Interviewer: The target is a bacterial DUF6538 domain-containing protein, possibly just one domain of it: MSKMGRLVRGGNVYYHRASIPADIKDSYPKSEKTFSLKTRDYREAVKLVRVAAVEVDLKFEEHRRKIAGQRLVQQARAVVEAEQRATKT

The starting binder is a nanobody, numbered sequentially along its chain: QVQLQESGGGLVQAGGSLRLSCAASGSTISNYFVGWYRQAPGKQRELVAVILGTVTDYADSVKGRFTISRDNAKNTVYLQMDSLRPEDTAVYYCNAFDYDDTGPDYWGQGTQVTVSS

In silico complex, binder last:
């Protein structure tokens, strides 16, 4: 299970841990997505981390779409501003 | 602070169905881990089903019979239990926590489910 590579143990409690994908790393507020699953039971942790991993990946994709939309808006604004500046002088 | 209240338990014959509700108050739980746990007398509490966002998972013993779902407008998570068996008899608990927060998890007081043969 590739999602099991995100399950880590800190002391006696299990965590989800994932590196931020390289293509969104520069715009992401933290260097990794790590949080407690609030359980000491391995079999519970396996089920929780599978669910967590899918949801975290969905959130990474939402971030990608947000960045793509912002880039398009910034490009359009820069063209308008350049045209306005050229007519002013 | 979140308060959780379970409802929908009761006595039902084997093969029957029940729907449990876990209604939250105090804060929106739409982005929380929400799990249903159960505990039969003399046994350890066990995870039955979990939901985060739209993603779900189940204990092997209930797959195909139980369905976890949420209604964000009502701030409520459900457990639909079909094809009930006497071994499903337990107190069912709702658990929720915000995975993006270091705060506590929250538990309801439980609702009894009894399945007679």
């Amino acid at each position: 299970m590739s999602k099991m590579g995100r399950l880590v143990r800190g002391g006696n409690v299990y965590y989800h841990r994932a590196s931020i994908p390289a293509d969104i790393k520069d715009s992401y507020p933290k260097s990794e997505k790590t949080f407690s699953l609030k359980t000491r039971d391995y079999r519970e942790a396996v089920k929780l981390v599978r669910v967590a991993a899918v949801e975290v990946d969905l959130k990474f994709e939402e971030h990608r779409r947000k960045i793509a939309g912002q880039r398009l808006v910034q490009q359009a604004r820069a063209v308008v501003e350049a045209e306005q500046r050229a007519t002013k002088t | 602070q979140v308060q959780l209240q379970e409802s929908g338990g009761g006595l039902v014959q084997a093969g029957g169905s029940l729907r449990l509700s876990c209604a939250a108050s105090g804060s929106t739980i739409s982005n929380y881990f929400v799990g249903w746990y159960r505990q039969a007398p003399g046994k350890q509490r066990e995870l039955v089903a979990v939901i985060l966002g739209t993603v779900t998972d189940y204990a092997d013993s209930v797959k195909g019979r139980f369905t976890i779902s949420r209604d964000n407008a009502k701030n409520t998570v459900y457990l639909q239990m079909d094809s009930l068996r006497p071994e499903d008899t337990a107190v069912y608990y709702c658990n929720a926590f915000d995975y993006d927060d270091t705060g506590p998890d929250y538990w309801g007081q439980g609702t009894q489910v009894t399945v007679s043969s």

Designer: Every structure and change in binding here is a prediction, not a measurement.

Interviewer: Is this binder improved by V50E and D100N?

Designer: It appears not; predicted binding worsens sharply, with no reliable pose. The binder's V50, in CDR2, rests on the target's L48, so glutamate would put a charge against a hydrophobic side chain. In CDR3, asparagine cannot keep D100's salt bridge to the target's K33. Either loss could matter.

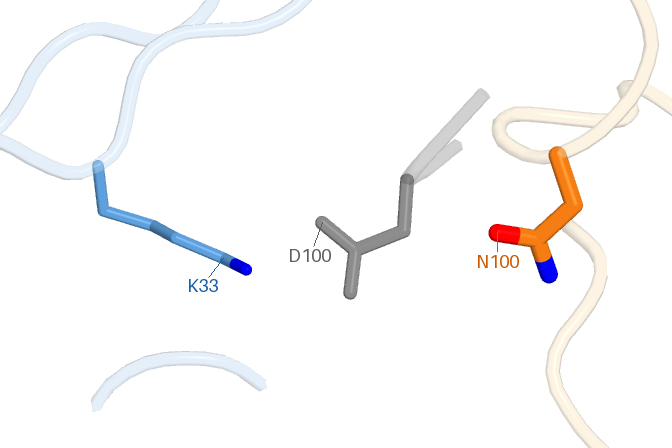
D100N overlaid on the earlier pose near target K33, with the old side chain gray, the new one orange and the target blue. Here and below, any dashes link polar atoms that lie close in one sampled model; the text counts only contacts that most of the models share.

Interviewer: Is the combination of L52Y, A59D and F97W an upgrade?

Designer: No, a large predicted downgrade. Originally, L52 in CDR2 lies against the target's E55, A59 grazes target K47, and F97 in CDR3 sits on target L37 and K38. The mutant enlarges two side chains and adds a charge, but without a dependable pose I cannot single out a cause.

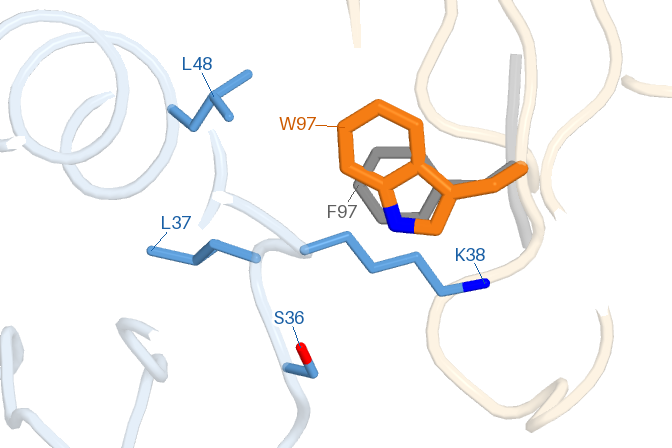
F97W beside target S36, L37, K38 and L48.

Interviewer: Suppose someone swapped in G53N and D100Y. Would that be an upgrade for binding?

Designer: No, the prediction is a downgrade. G53 in CDR2 hardly reaches the target's E55, whereas asparagine lies against it and forms a hydrogen bond. But Y100 only brushes target K33, where aspartate made a salt bridge. Losing that charge pair may outweigh the new bond.

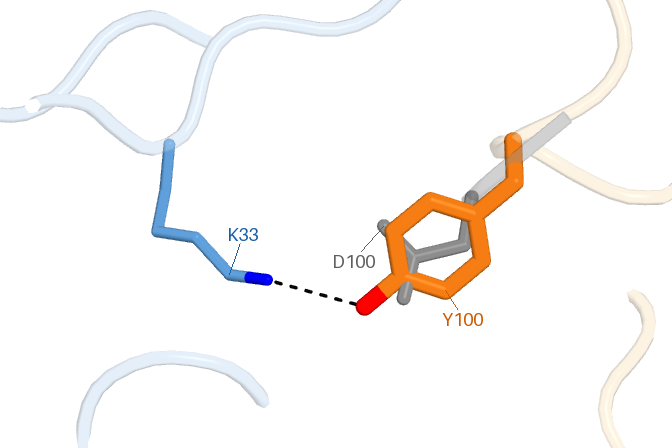
D100Y beside target K33.

Interviewer: Do L52G and D57F improve the binder?

Designer: It appears not; predicted binding falls steeply, and no clear pose emerges. Glycine removes the side chain that meets the target's E55 and may loosen CDR2. In the same loop, D57 skims target K47, R50 and V51, and phenylalanine gives up a negative charge near two basic residues.

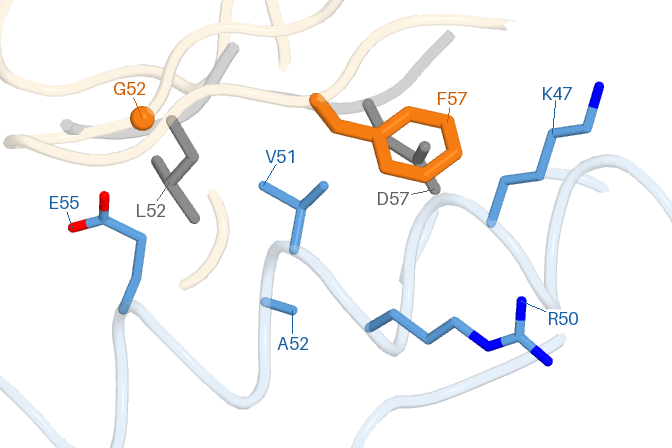
D57F and L52G with target K47, R50, V51, A52 and E55.

Interviewer: Are F33Y, D57Q and D100Q together an upgrade?

Designer: No, a severe predicted downgrade, with the pose uncertain. The binder's F33, in CDR1, nestles among the target's L37, L48, V51 and A52, a hydrophobic patch where tyrosine's hydroxyl might find no partner. The glutamines also remove two negative charges, including the one paired with target K33.

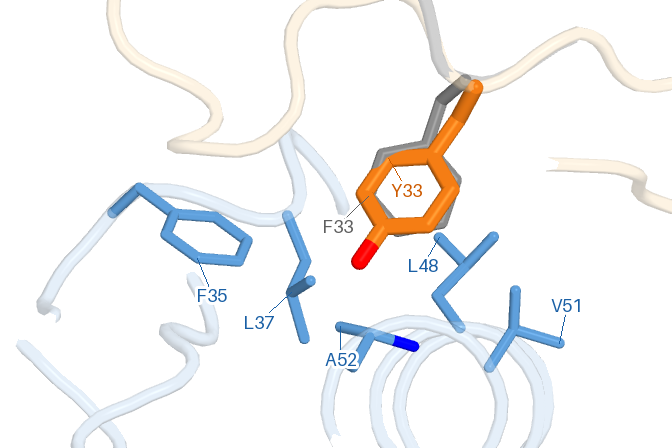
F33Y overlaid on the earlier pose, among target F35, L37, L48, V51 and A52.

Interviewer: Suppose we put in L52Y, D57G and A59V. Would that be an upgrade?

Designer: No, a predicted downgrade, and the binder docks differently. Position 52 leaves the target's E55 for V80, while positions 57 and 59 move from around target K47 to glance off L72. Since the whole pose shifts, this says little about how tyrosine would fit the original site.

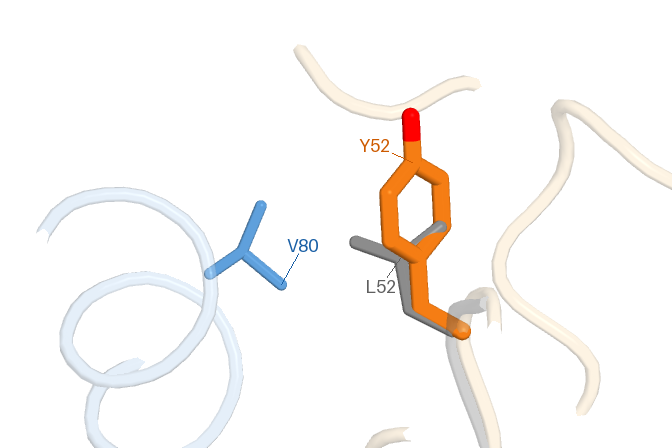
L52Y near target V80, with the old binder overlaid on the new pose.

Interviewer: Is the binder improved by F33L, D57T and D101I?

Designer: It appears not; binding is predicted to be much worse, with no settled pose. Leucine is hydrophobic but may cover the target's patch less fully than the F33 ring. Threonine removes the charge near target K47. D101 in CDR3 has no consistent target contact, so contacts cannot explain any effect there.

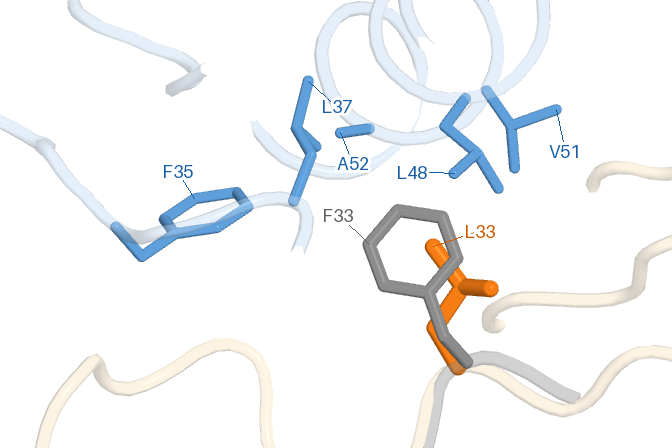
F33L among target F35, L37, L48, V51 and A52.

Interviewer: Is a mutant with F33Y, D57S and F97L an upgrade?

Designer: No, a major predicted downgrade that leaves the pose unresolved. The binder's F33 and F97 both touch the target's L37, so adding a hydroxyl to one and shrinking the other may disturb a shared hydrophobic cluster. Serine also neutralizes position 57, which confounds the comparison.

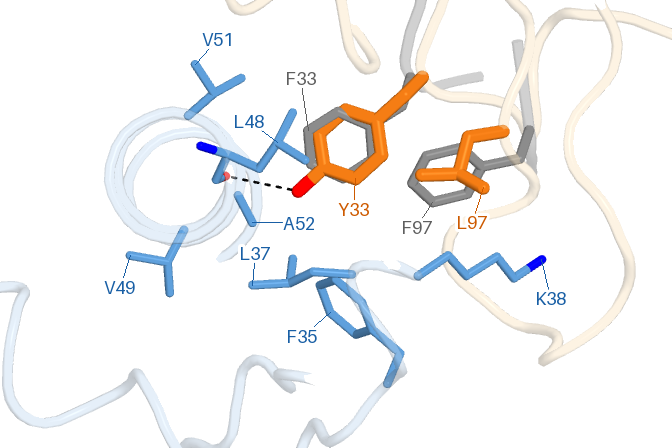
F33Y and F97L with target F35, L37, K38, L48, V49, V51 and A52.

Interviewer: Suppose someone introduced L52I and D57T. Would binding get an upgrade?

Designer: No, the prediction is a heavy downgrade, without a trustworthy pose. Both new side chains branch close to the backbone, which might reshape CDR2 where it meets the target's E55. The lost charge near target K47 is another candidate. The modest original contacts don't account for so large a drop.

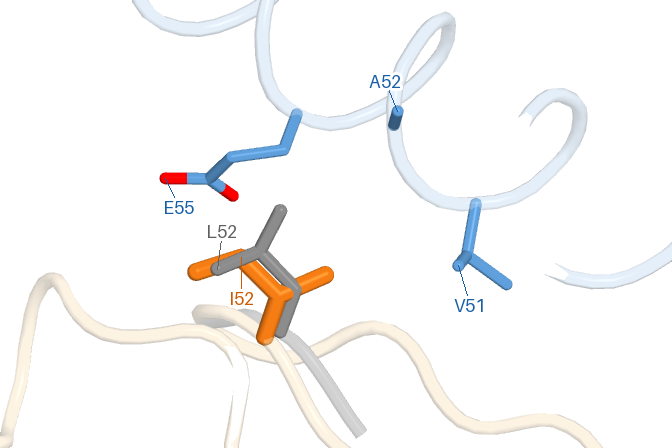
L52I beside target V51, A52 and E55.

Interviewer: Is this binder improved by Y58G, F97W and Y99S?

Designer: It appears so; predicted binding improves, and this becomes the running best. W97 keeps the contacts with the target's L37 and K38 and adds a hydrogen bond to the backbone of S36, which phenylalanine, lacking a ring NH, cannot offer. S99 in CDR3 stays on target F35 but loses tyrosine's contact with K33. In CDR2, G58 only grazes target K47, where Y58 had a backbone hydrogen bond. The binder's F33 also gains contact with target F35.

The tryptophan bond is a plausible contributor, but F97W also appears in an earlier, much poorer mutant, so its companions seem to matter.

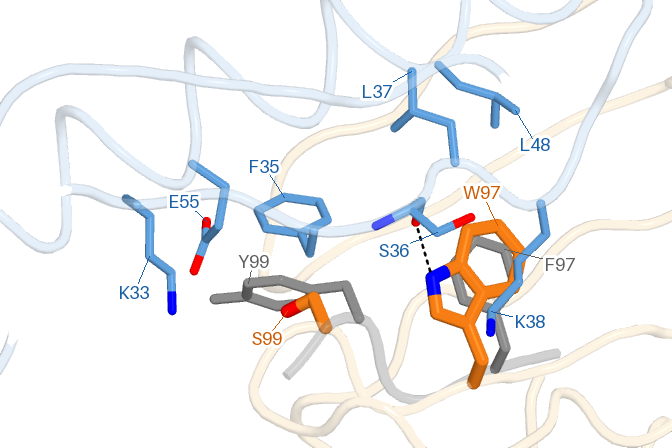
F97W and Y99S with target K33, F35, S36, L37, K38, L48 and E55.

Interviewer: On that new running best, are D57N, A59S and D100N an upgrade?

Designer: No, a large predicted downgrade. N57 settles against the target's V51 but loses its light touch on K47, while S59 brushes that lysine just as alanine did. N100 makes a hydrogen bond to target K33 in place of the salt bridge, and the binder's framework L47 loses contact with target L48. The amides resemble aspartate in shape, so the missing charges are a likely cause.

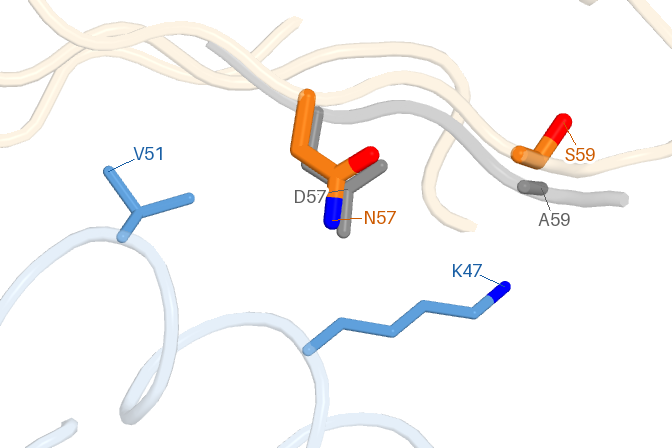
D57N and A59S near target K47 and V51.

Interviewer: Suppose we swapped in F33N, T54S and D105V. Would that be an upgrade?

Designer: No, a steep predicted downgrade, with no convincing pose. Asparagine puts a small polar group where the binder's F33 meets the target's F35, L48, V51 and A52. Serine trims T54 in CDR2, which only skims target E55 and L58. Valine removes the charge of D105, a CDR3 residue lying against target K38.

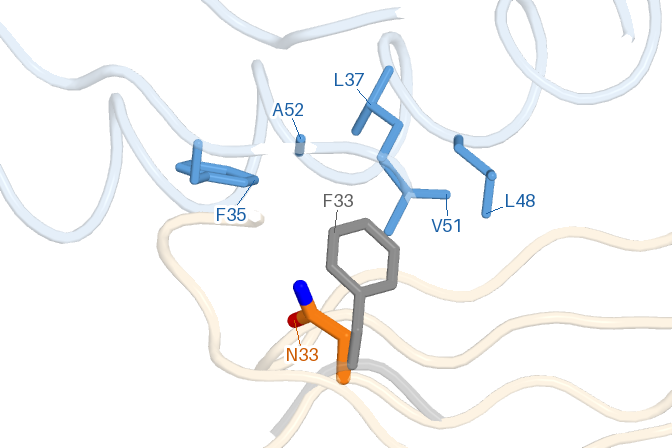
F33N overlaid on the earlier pose, among target F35, L37, L48, V51 and A52.

Interviewer: Do L52Y and S99T improve the binder?

Designer: It appears so; predicted binding strengthens, and both substitutions join the running best. Where leucine met only the target's E55, Y52 also reaches F35 and A52, its broad ring spanning helix and strand. T99 keeps serine's contact with target F35. Elsewhere, the binder's framework Y37 now touches and hydrogen-bonds to target E44, and T54 hydrogen-bonds to target E55.

L52Y also features in two poorer mutants, with different partners and tyrosine still at 99. Perhaps a smaller residue there leaves room around target F35, though no mutant tests that alone.

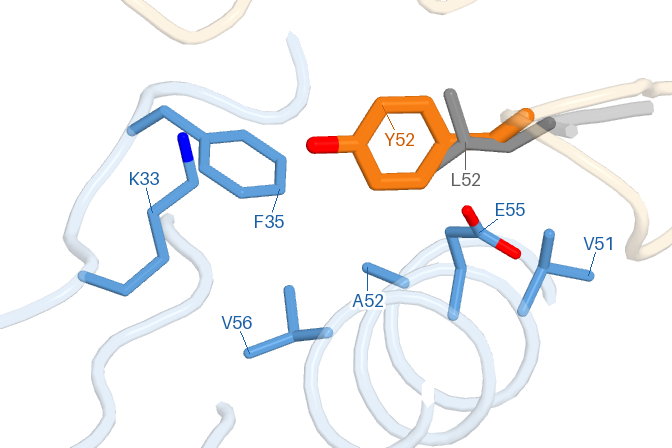
L52Y with target K33, F35, V51, A52, E55 and V56.

Interviewer: From there, are F33G, Y52V and T56D an upgrade?

Designer: No, a drastic predicted downgrade, and the binder has no reliable placement. Glycine strips away the ring covering the target's L48, V51 and A52, and valine is probably too short to span target F35 and E55. Aspartate also adds a charge in CDR2 where T56 grazes the hydrophobic target V51.

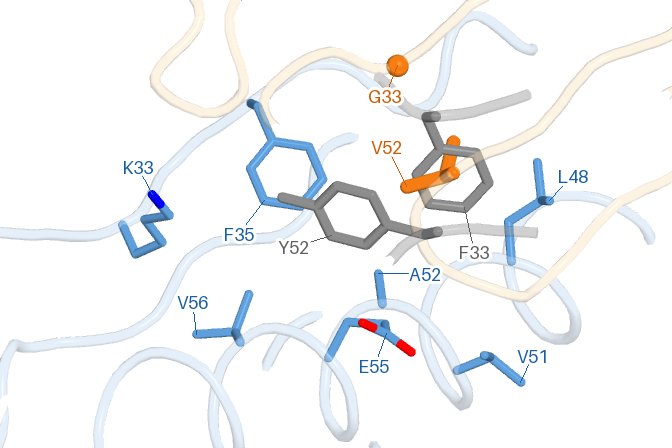
Y52V and F33G with target K33, F35, L48, V51, A52, E55 and V56.

Interviewer: Suppose someone made F33A and T56V. Would that be an upgrade for binding?

Designer: No, a large predicted downgrade, again with an uncertain pose. Valine is about the size of T56, which scarcely meets the target's V51. I suspect the alanine more, since a methyl group would leave a gap over target L48, V51 and A52.

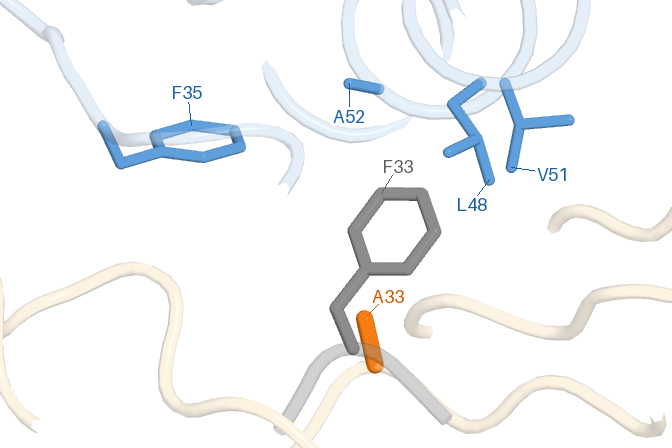
F33A among target F35, L48, V51 and A52.

Interviewer: Is the binder improved by F33W, V55L and T56S?

Designer: It appears not; predicted binding drops sharply, and no firm pose forms. Tryptophan may be too bulky for the patch F33 occupies. The binder's V55, in CDR2, fits against the target's V51, V54 and E55, where a longer leucine could crowd the helix. Serine alters only a marginal contact with target V51.

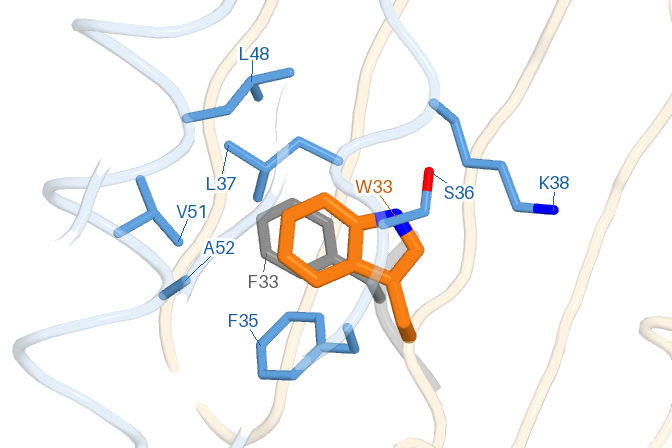
F33W with target F35, S36, L37, K38, L48, V51 and A52.

Interviewer: Are D57W and G58P an upgrade?

Designer: No, a severe predicted downgrade, with no credible pose. In the running best, both positions engage the target's K47, D57 through a salt bridge and G58 through a backbone hydrogen bond. Tryptophan cannot make that salt bridge, and proline restricts the backbone, so the pair may undo both links.

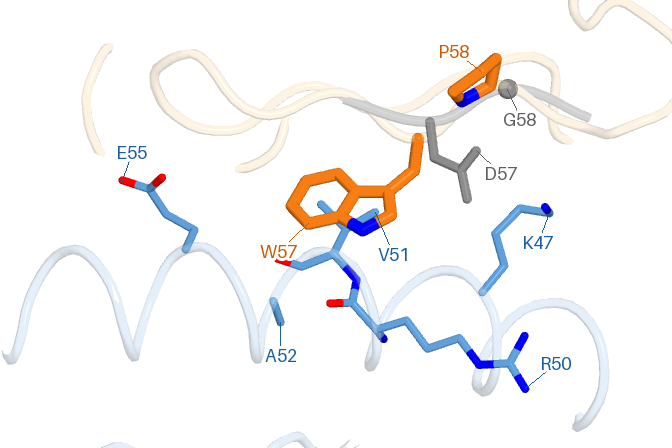
D57W and G58P overlaid on the earlier pose, near target K47, R50, V51, A52 and E55.

Interviewer: Which design is best overall?

Designer: The one carrying L52Y, Y58G, F97W and Y99T, which is predicted to bind far better than the start and has a confidently modelled interface: QVQLQESGGGLVQAGGSLRLSCAASGSTISNYFVGWYRQAPGKQRELVAVIYGTVTDGADSVKGRFTISRDNAKNTVYLQMDSLRPEDTAVYYCNAWDTDDTGPDYWGQGTQVTVSS

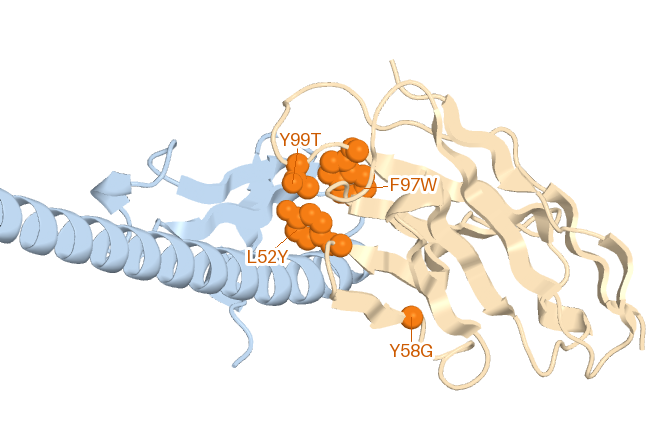
The final complex, with the target pale blue, the binder pale orange and side chains differing from the start as orange spheres.

Interviewer: What does this target want from a binder?

Designer: The predictions favor hydrophobic cover for the target's helical L48, V51 and A52, supplied by the binder's F33, L47, V50 and V55. Every mutant replacing F33 fares much worse, whether the newcomer is smaller, larger or more polar, although each carries other substitutions too.

Beside that core, they favor tyrosine at binder position 52, reaching from target F35 to E55, and tryptophan at 97, lying on target L37 and K38 and bonding to the S36 backbone. These succeed alongside glycine at 58 and a small side chain at 99.

Around the edge, they favor aspartates at binder positions 57 and 100, paired with target K47 and K33, and hydroxyls on binder Y37 and T54 for target E44 and E55. The changes to avoid appear to be neutralizing those aspartates, putting charge against the hydrophobic patch, and replacing its well-fitted phenylalanine.